Designing an antibody against an HMA domain-containing protein

An arginine sits on a helix of our target, right beside a glutamate, offering a binder opposite charges side by side. The target is an HMA domain-containing protein from Ornithinibacillus halophilus, and the binder is an antibody Fv. Every structure and outcome here is computed, and no affinity has been measured.

Here is the target: MAHCILTRKMTLFIKQGGKKMKETTIFVKEAVEELSIQKIEKTLMDQDGIERVLIDTDDGEIKIHYNEKHINHEQLIVVLEERGFHLN

And here is the starting design: VH: EVQLQQSGPELVKPGASVKMSCKASGYTFTGHFMHWVKQKPGQGLEWIGYIDPFNGNIKYNEKFKGKATLTSDKSSSTAYMELSSLASEDSAVYYCARYSHLNGLVYWGQGTLVTVSA VL: NIMMTQSPSSLAVSAGEKVTMSCKSSQSLLYSRIQKDLLAWYQQKPGQSPKLLIYWASDRDSGVPDRFTGSGSGTDFTLTISSVQAEDLAVYYCHQALSLSTFGGGTKLEIK

The two are predicted to dock like this:
Amino acid sequence: MAHCILTRKMTLFIKQGGKKMKETTIFVKEAVEELSIQKIEKTLMDQDGIERVLIDTDDGEIKIHYNEKHINHEQLIVVLEERGFHLN
Amino acid sequence: EVQLQQSGPELVKPGASVKMSCKASGYTFTGHFMHWVKQKPGQGLEWIGYIDPFNGNIKYNEKFKGKATLTSDKSSSTAYMELSSLASEDSAVYYCARYSHLNGLVYWGQGTLVTVSA
Amino acid sequence: NIMMTQSPSSLAVSAGEKVTMSCKSSQSLLYSRIQKDLLAWYQQKPGQSPKLLIYWASDRDSGVPDRFTGSGSGTDFTLTISSVQAEDLAVYYCHQALSLSTFGGGTKLEIK
């Protein structure tokens, strides 16, 4: 079952101009604090091919919609770690 | 289309300094590290260092500490490298290259030729 | 520092022949989080900037012809060109990105 994004605790970040996209999920320990959430969002949204980032601030679950022609799941993991975030 | 446009060739005297530029376009400048690579005529590639334009963090090859200084300007999407105390062994082509998060250095500038001549 | 050693330093072959070149690292290049070797291969044709051919030891970059194959793992890596063409005249460099960055010394390929 797909994760429900209707929770009031989800933070949504979107780029304009949707395309055919894939979805992946990454857990980030720091995604429960406002300043860290802003840095995570900018880190991810600065990457080519990212359409949407949904952050569940209760458990640090991040759902990422992306264009696989520009970026893949492994690169998303690495980009977060390069910026000092800790993944579960 | 990602492009890295480097500044033109430099002819300089020993002991001087030179600052070269690498202007990025076609992507979000703060999203990727910028690397610098040296290549002496007829020789191999030698990594100098990188800068993360997002936060200004820099890593150098130990060999180039004190020789190279990396900076960047977010507002102009431009990375810079300054070489100090130039000597004949500093004569080389210097490349900037954008790192693509474990997919390697996918985009390269055209190179800046530095010639140190007495 | 991770040292990268390429061999041979140069070779010459006729068009259509298969070539193999070696790259060895002083430490494993495996990045365990994603189970990929952080080893890349670059091609530099005369007068040009380097061009990425292979990343993660075996994945071809977009637009790279099928005749280029990367293989190996850990500390021992190989680039193979299955049927060399005249346009493959270049120096080939391996590169590690696990700990900072290191290029190998290069393998110069000439076409007879």
């Amino acid at each position: 079952m797909a994760h429900c994004i209707l929770t009031r605790k989800m933070t949504l970040f979107i780029k304009q101009g949707g395309k055919k996209m894939k979805e992946t999920t990454i857990f980030v320990k720091e995604a429960v604090e406002e300043l860290s959430i802003q840095k995570i969002e900018k880190t991810l949204m600065d990457q080519d091919g990212i359409e949407r980032v949904l952050i569940d601030t209760d458990d640090g679950e991040i759902k990422i919609h992306y264009n696989e022609k520009h970026i893949n799941h492994e690169q998303l993991i690495v980009v977060l770690e390069e910026r000092g975030f800790h993944l579960n | 289309e990602v492009q890295l446009q480097q500044s033109g060739p430099e002819l300089v005297k020993p002991g001087a300094s030179v600052k070269m530029s690498c202007k990025a376009s076609g992507y979000t400048f703060t999203g990727h590290f910028m690397h610098w690579v040296k290549q002496k005529p007829g020789q191999g590639l030698e990594w100098i260092g990188y800068i993360d334009p997002f936060n200004g963090n820099i890593k150098y090859n130990e060999k180039f500490k004190g020789k190279a200084t990396l900076t960047s300007d977010k507002s102009s999407s431009t990375a810079y490298m300054e070489l100090s105390s130039l000597a004949s062994e500093d004569s080389a082509v210097y490349y900037c290259a954008r790192y693509s998060h474990l997919n390697g250095l996918v985009y390269w500038g055209q190179g800046t030729l530095v010639t140190v001549s007495a | 520092n991770i040292m990268m050693t390429q061999s041979p330093s140069s070779l010459a072959v006729s068009a259509g022949e298969k070539v193999t070149m070696s790259c060895k690292s002083s430490q494993s290049l495996l990045y365990s989080r994603i189970q990929k070797d952080l080893l890349a291969w670059y091609q530099q044709k005369p007068g040009q900037s380097p061009k990425l051919l292979i990343y993660w030891a075996s994945d071809r970059d977009s637009g790279v012809p099928d005749r280029f194959t990367g293989s190996g793992s850990g500390t021992d890596f190989t680039l193979t060109i299955s049927s060399v063409q005249a346009e493959d005249l270049a120096v080939y460099y391996c590169h590690q990105a696990l700990s900072l960055s290191t290029f190998g010394g290069g393998t110069k390929l000439e076409i007879k």

H: and L: mark the antibody's heavy and light chains, each numbered sequentially, and residues without a prefix are the target's. That arginine is Arg83, and it forms a salt bridge with H:Asp52. The heavy chain also reaches Asp46, Gln47 and Glu82, while the light chain lies along the helix from Glu74 to Glu81.

We begin with H:Thr30 to Val, H:Asn103 to Tyr and L:Ile34 to Val. The predicted hold on the target is far looser. The threonine, in CDR-H1, hydrogen bonds to Asp46, the asparagine grazes Gln75, and the isoleucine rests against Glu74 and Ile77. Valine lacks threonine's hydroxyl, but the mutant has no reliable pose, and we cannot separate the changes.

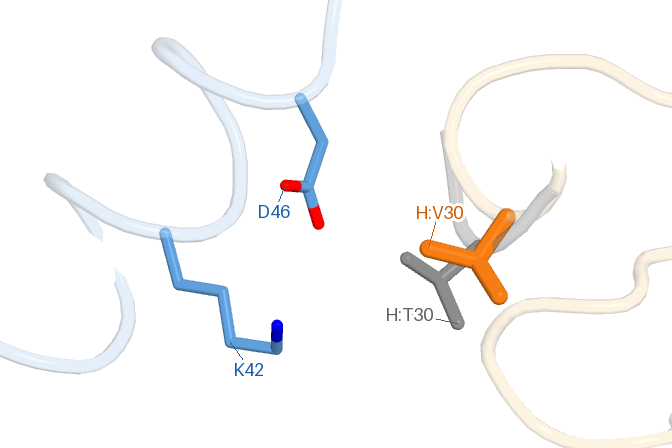
H:Thr30 to Val near Lys42 and Asp46, with the old side chain gray, the new one orange and target residues blue. Throughout, dashed lines are the polar contacts of just the one model drawn; the text follows the consensus of the predictions, so the two can differ.

With H:Thr30 to Asp alone, predicted binding is badly impaired. No dependable pose emerges. The position may need a small, neutral, polar side chain, and aspartate would put a negative charge beside Asp46.

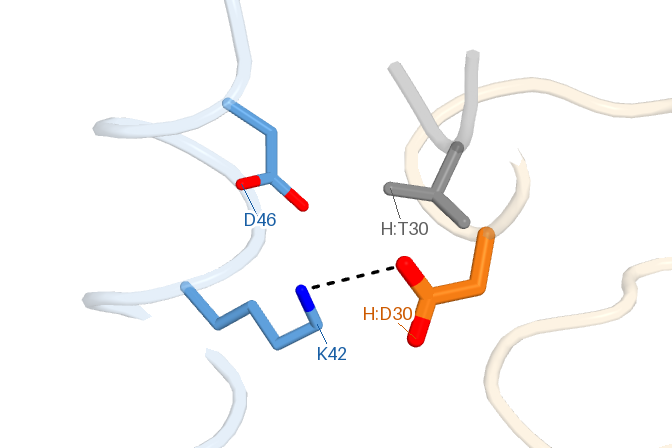
H:Thr30 to Asp, with Lys42 and Asp46.

The mutant with H:Gly31 to Ser and H:Leu102 to Tyr loses modelled strength against the best design so far. The glycine's backbone bonds to Gln47, and the leucine, in CDR-H3, lies on Val78. Both replacements add bulk, but with the pose uncertain, either could be responsible.

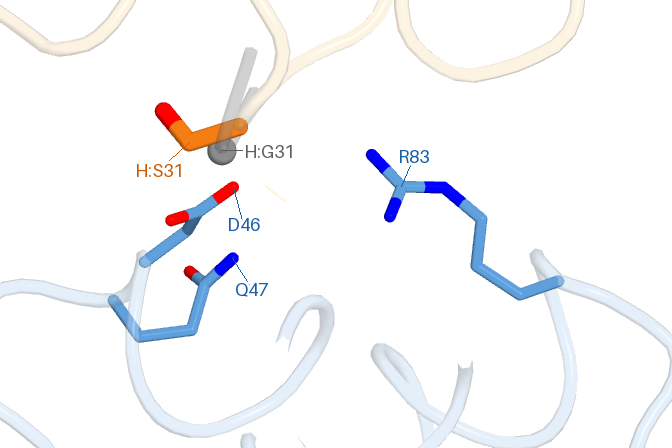
H:Gly31 to Ser, with Asp46, Gln47 and Arg83.

Take H:Thr30 to Leu with L:Tyr31 to Leu: predicted affinity weakens sharply. The tyrosine, in CDR-L1, covers Val78 and hydrogen bonds to Glu81. Each change removes a hydroxyl facing an acidic residue, a plausible cost, though no trustworthy pose confirms it.

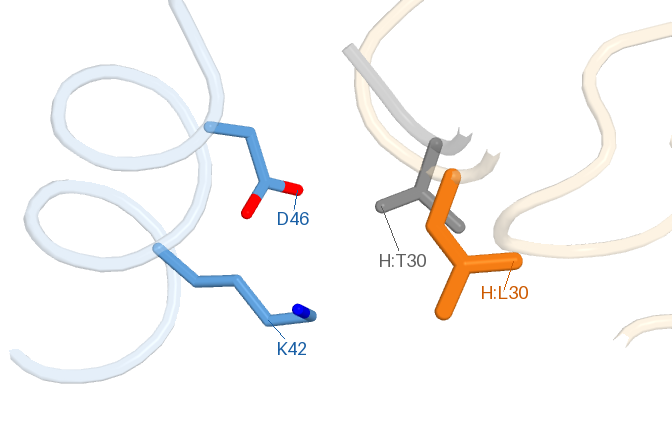
H:Thr30 to Leu, laid onto the earlier pose, with Lys42 and Asp46.

Adding H:Gly31 to Thr, L:Tyr31 to Asn and L:Trp56 to Ala should make binding tighter. The threonine keeps the backbone bond to Gln47 and adds packing against it and Asp46. The asparagine holds Glu81 but gives up Val78. In CDR-L2, the alanine loses tryptophan's contact with Glu74.

Elsewhere, H:Leu102 gains contact with Glu74 and Gln75, and H:Tyr99 with Glu82. H:Thr28 and H:Thr30 loosen from Asp46, and H:Ser100 loses its bond to Gln75. No single change can claim the gain, and we carry all three forward as the best design so far.

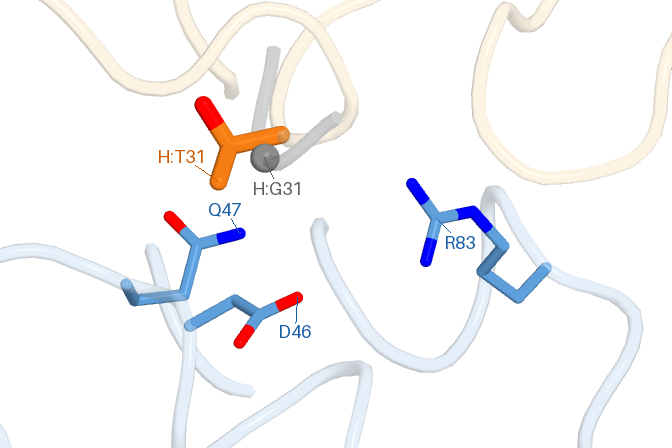
H:Gly31 to Thr, with Asp46, Gln47 and Arg83.

Now we try H:His101 to Phe with L:Asn31 to Tyr. The computed grip is much looser. The histidine, in CDR-H3, hydrogen bonds to both Gln47 and Glu82 while touching Val79, and phenylalanine's ring cannot make those bonds. The light-chain change also alters a partner of Glu81, and the unresolved pose leaves the cause open.

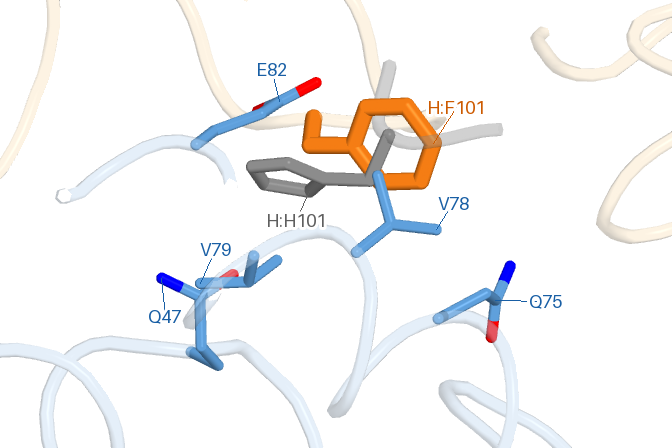
H:His101 to Phe, with Gln47, Gln75, Val78, Val79 and Glu82.

Under H:Asn103 to Ser and L:Ile34 to Leu, predicted binding is severely impaired. The asparagine by now hydrogen bonds to Gln75, and serine may be too short to do so. Leucine branches differently from isoleucine and may fit Glu74 and Ile77 less well. Without a firm pose, these remain guesses.

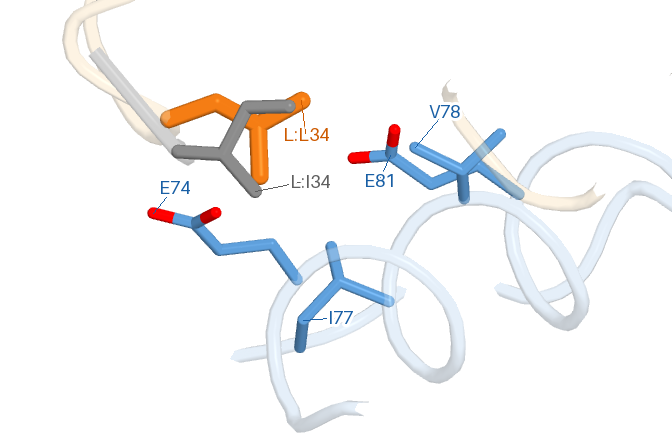
L:Ile34 to Leu, laid onto the earlier pose, with Glu74, Ile77, Val78 and Glu81.

Combine H:Thr31 to His, H:Leu102 to Phe and L:Asn31 to Lys, and the modelled interaction loses a great deal of strength. Rings replace the side chains against Asp46 and Gln47 and against Glu74 and Gln75, so crowding is possible. Lysine might have paired with Glu81, but the mutant finds no convincing pose.

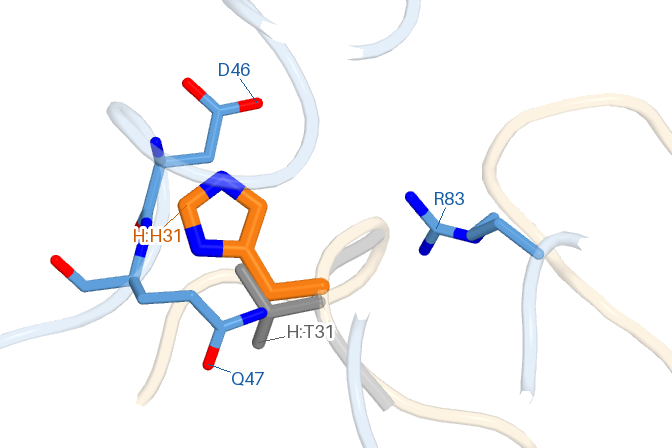
H:Thr31 to His, laid onto the earlier pose, with Asp46, Gln47 and Arg83.

H:His101 to Met, by itself, greatly weakens predicted affinity. The pose is again uncertain. Methionine could cover Val79, but it is a poor partner for Gln47 and Glu82. Together with the phenylalanine mutant, this suggests that the position needs polar atoms.

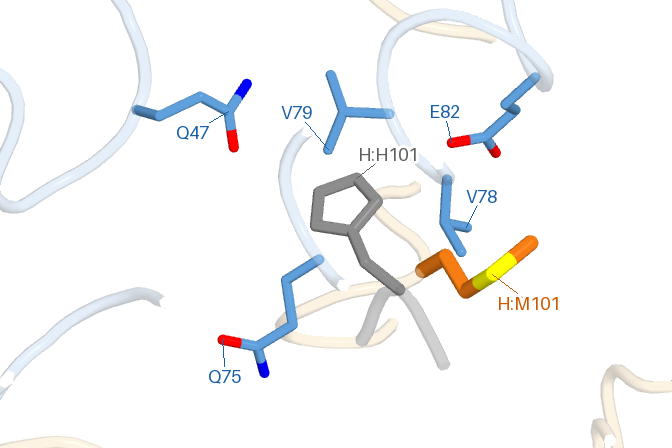
H:His101 to Met, with Gln47, Gln75, Val78, Val79 and Glu82.

Introducing H:Thr30 to Tyr should make binding far weaker. In the best design so far, this threonine holds the target only through a backbone bond to Arg83, yet the mutant has no reliable pose. A hydroxyl on a large ring apparently cannot substitute, so size or loop shape probably matters too.

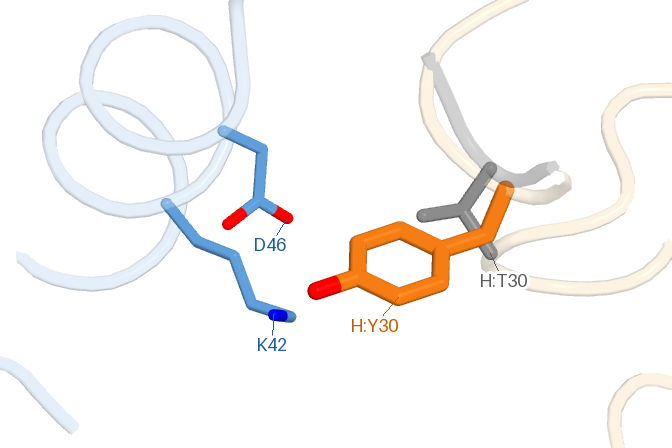
H:Thr30 to Tyr, laid onto the earlier pose, with Lys42 and Asp46.

Next come H:Thr28 to Ser, H:Asn103 to Thr and L:Ile34 to Pro. The expected hold is far looser. H:Thr28 only brushes Asp46, whereas the other two hold Gln75, Glu74 and Ile77, and proline could distort CDR-L1. No clear pose results. Since H:Asn103 and L:Ile34 have always changed together, we cannot tell their roles apart.

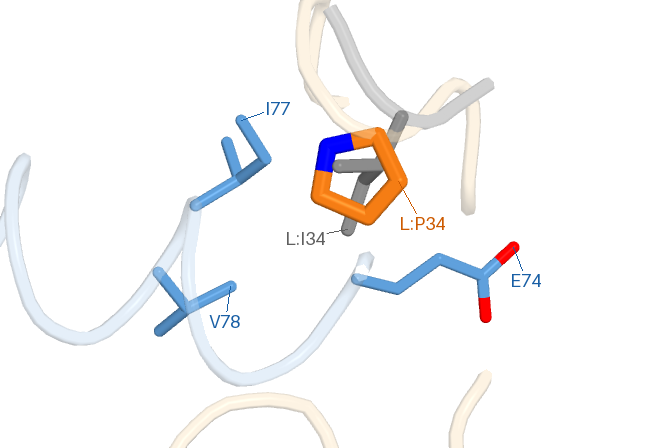
L:Ile34 to Pro, laid onto the earlier pose, with Glu74, Ile77 and Val78.

With H:Asn55 to Asp and L:Asn31 to Tyr, predicted binding is improved. In CDR-H2, an asparagine that hardly reaches Arg83 becomes an aspartate forming a salt bridge with Lys39. The restored tyrosine keeps the hydrogen bond to Glu81 and packs against both it and Val78, while H:Leu102 leaves Glu74. Charge pairing and added packing may both help, and we keep both changes. The tyrosine's success here also points toward H:Phe101 as the trouble in their earlier pairing.

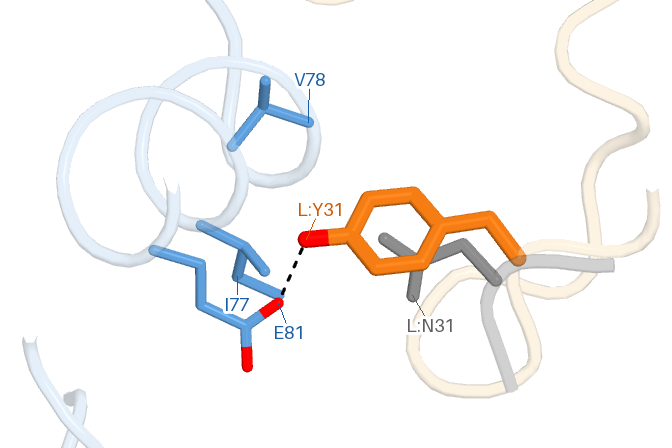
L:Asn31 to Tyr, with Ile77, Val78 and Glu81.

The mutant carrying H:Phe33 to Pro and H:Asp52 to Glu loses much of its computed strength. Proline scarcely reaches Glu82, where the ring lay. Glutamate preserves the salt bridge to Arg83 but no longer packs against it, and H:His101 loses its bond to Gln47. Keeping the charge pair is not enough here.

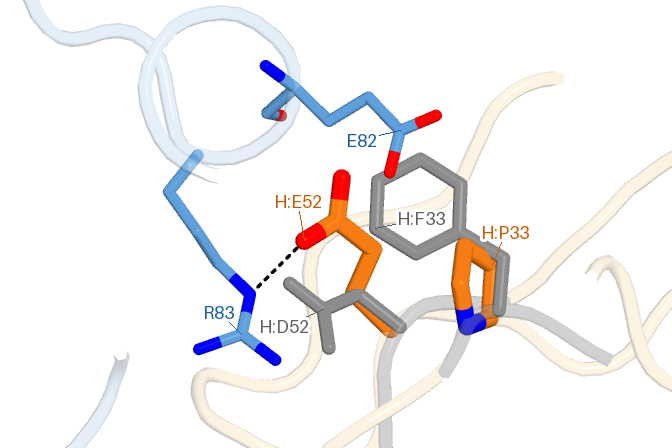
H:Asp52 to Glu and H:Phe33 to Pro, with Glu82 and Arg83.

Consider H:Phe33 to His, H:Phe54 to Lys and H:Tyr99 to Val: predicted affinity falls steeply. H:Phe33 and H:Tyr99 both lean on Glu82, and H:Phe54 lies against Lys39, Lys42 and Arg83. A lysine among those positive charges may be repelled, but we have no settled pose and cannot assign blame.

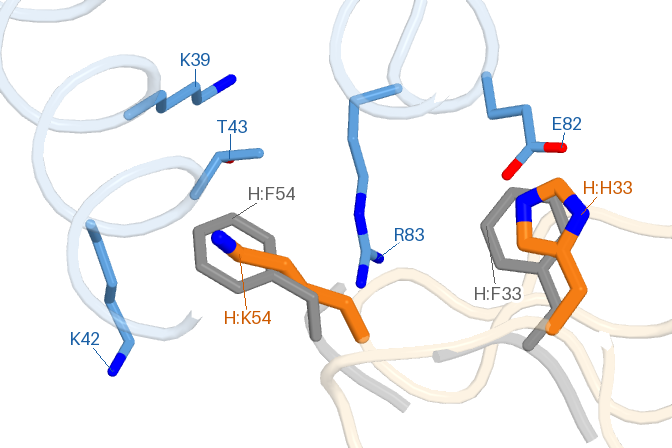
H:Phe54 to Lys and H:Phe33 to His, with Lys39, Lys42, Thr43, Glu82 and Arg83.

Adding H:Thr31 to Ser should make binding tighter. Serine keeps the packing on Asp46 and the backbone bond to Gln47. Around it, H:Thr30 regains its bond to Asp46, and H:His101 adds packing on Gln47 and a backbone bond to Gln75. Dropping a methyl group may let the loops settle closer. This becomes the best design so far, and it hints that H:Tyr102 was the burden when serine appeared here before, though the background differs.

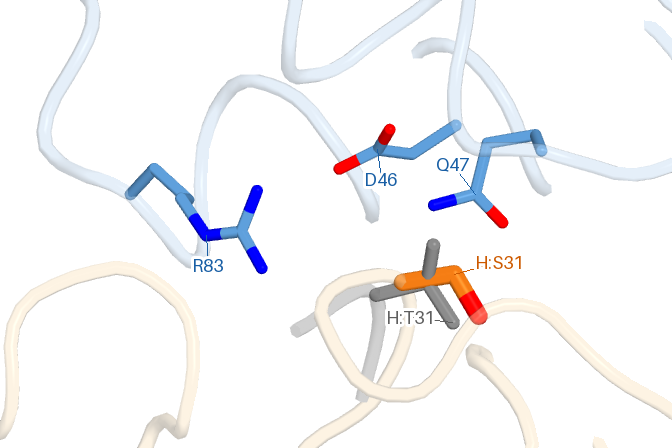
H:Thr31 to Ser, with Asp46, Gln47 and Arg83.

We turn to H:His101 to Ser. The predicted hold is looser. Serine bonds to Glu82, keeps the backbone bond to Gln75 and touches Val78 and Val79, but loses Gln47. H:Thr30 releases Asp46 and H:Phe54 leaves Arg83, despite new contacts from H:Ser31, H:Phe33 and H:Tyr99. Polarity seems to preserve the pose, while spanning Gln47 and Glu82 seems to take histidine's reach.

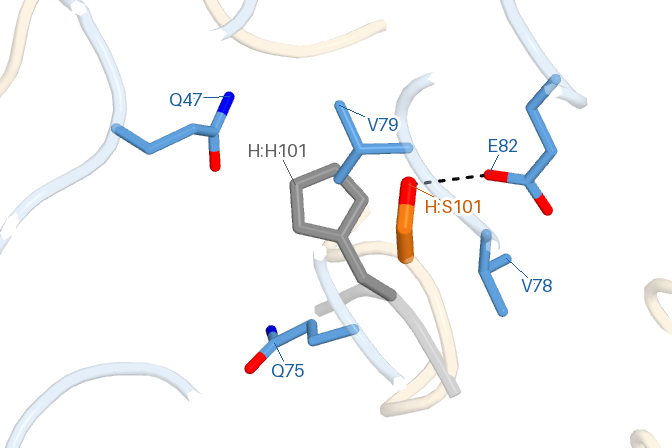
H:His101 to Ser, with Gln47, Gln75, Val78, Val79 and Glu82.

Under L:Ala56 to Trp, modelled binding is badly impaired. Alanine makes no lasting contact, and tryptophan lay against Glu74 in the starting design, yet restoring it leaves no credible pose. The contacts do not explain this. Perhaps the altered interface no longer has room for the ring.

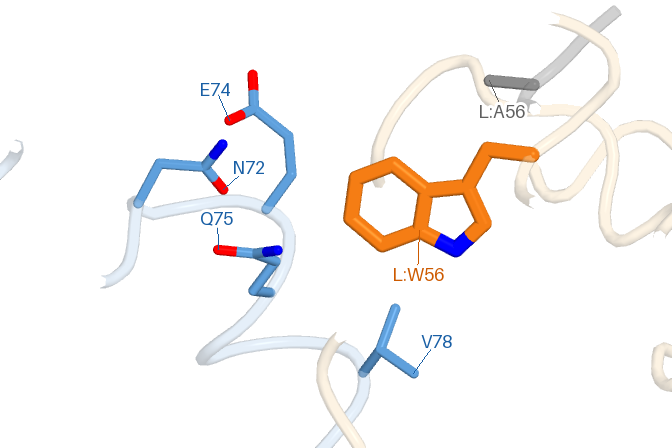
L:Ala56 to Trp, with Asn72, Glu74, Gln75 and Val78.

With H:His32 to Arg, the predicted interaction loses a great deal of strength. The histidine, in CDR-H1, only skims Gln47 and Arg83. Arginine gains a hydrogen bond to Gln47, but H:His101 loses its packing there and its backbone bond to Gln75, and L:Tyr31 packs less on Glu81. The new bond apparently comes at its neighbours' expense.

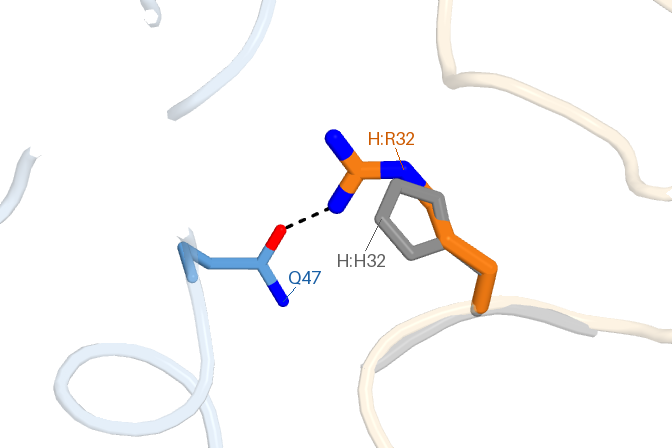
H:His32 to Arg, with Gln47.

The overall best is therefore the mutant that introduced H:Thr31 to Ser. Its net changes are H:Gly31 to Ser, H:Asn55 to Asp and L:Trp56 to Ala, and it is predicted to bind far better than the start, with a confidently modelled interface.

Here is its sequence: VH: EVQLQQSGPELVKPGASVKMSCKASGYTFTSHFMHWVKQKPGQGLEWIGYIDPFDGNIKYNEKFKGKATLTSDKSSSTAYMELSSLASEDSAVYYCARYSHLNGLVYWGQGTLVTVSA VL: NIMMTQSPSSLAVSAGEKVTMSCKSSQSLLYSRIQKDLLAWYQQKPGQSPKLLIYAASDRDSGVPDRFTGSGSGTDFTLTISSVQAEDLAVYYCHQALSLSTFGGGTKLEIK

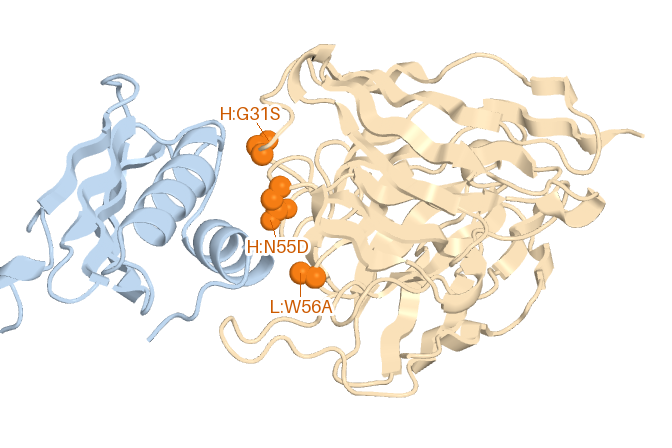
The final complex, with the target pale blue, the binder pale orange and side chains that differ from the start as orange spheres.

So what does this target want? The predictions favor histidine at H:101, bridging Gln47 and Glu82, and small hydroxyl side chains, H:Thr30 and H:Ser31, facing Asp46. They also favor a small residue at L:56.

Evidence from combined changes is less direct. It supports H:Asp52 and H:Asp55 opposite Arg83 and Lys39, with H:Phe54 against those basic residues and H:Phe33 on Glu82. Along the helix, it supports L:Tyr31 on Val78 and Glu81, L:Ile34 on Ile77, and H:Leu102 and H:Asn103 at Gln75. L:Arg33 and L:Lys36 form modelled salt bridges to Glu81 and Glu74, though neither is varied here.

The predictions argue against bulk or negative charge at H:30, a nonpolar side chain at H:101, arginine at H:32 and, in this final setting, tryptophan at L:56. Above all, they favor changes that leave the contacts around Asp46, Gln47 and Glu82 intact.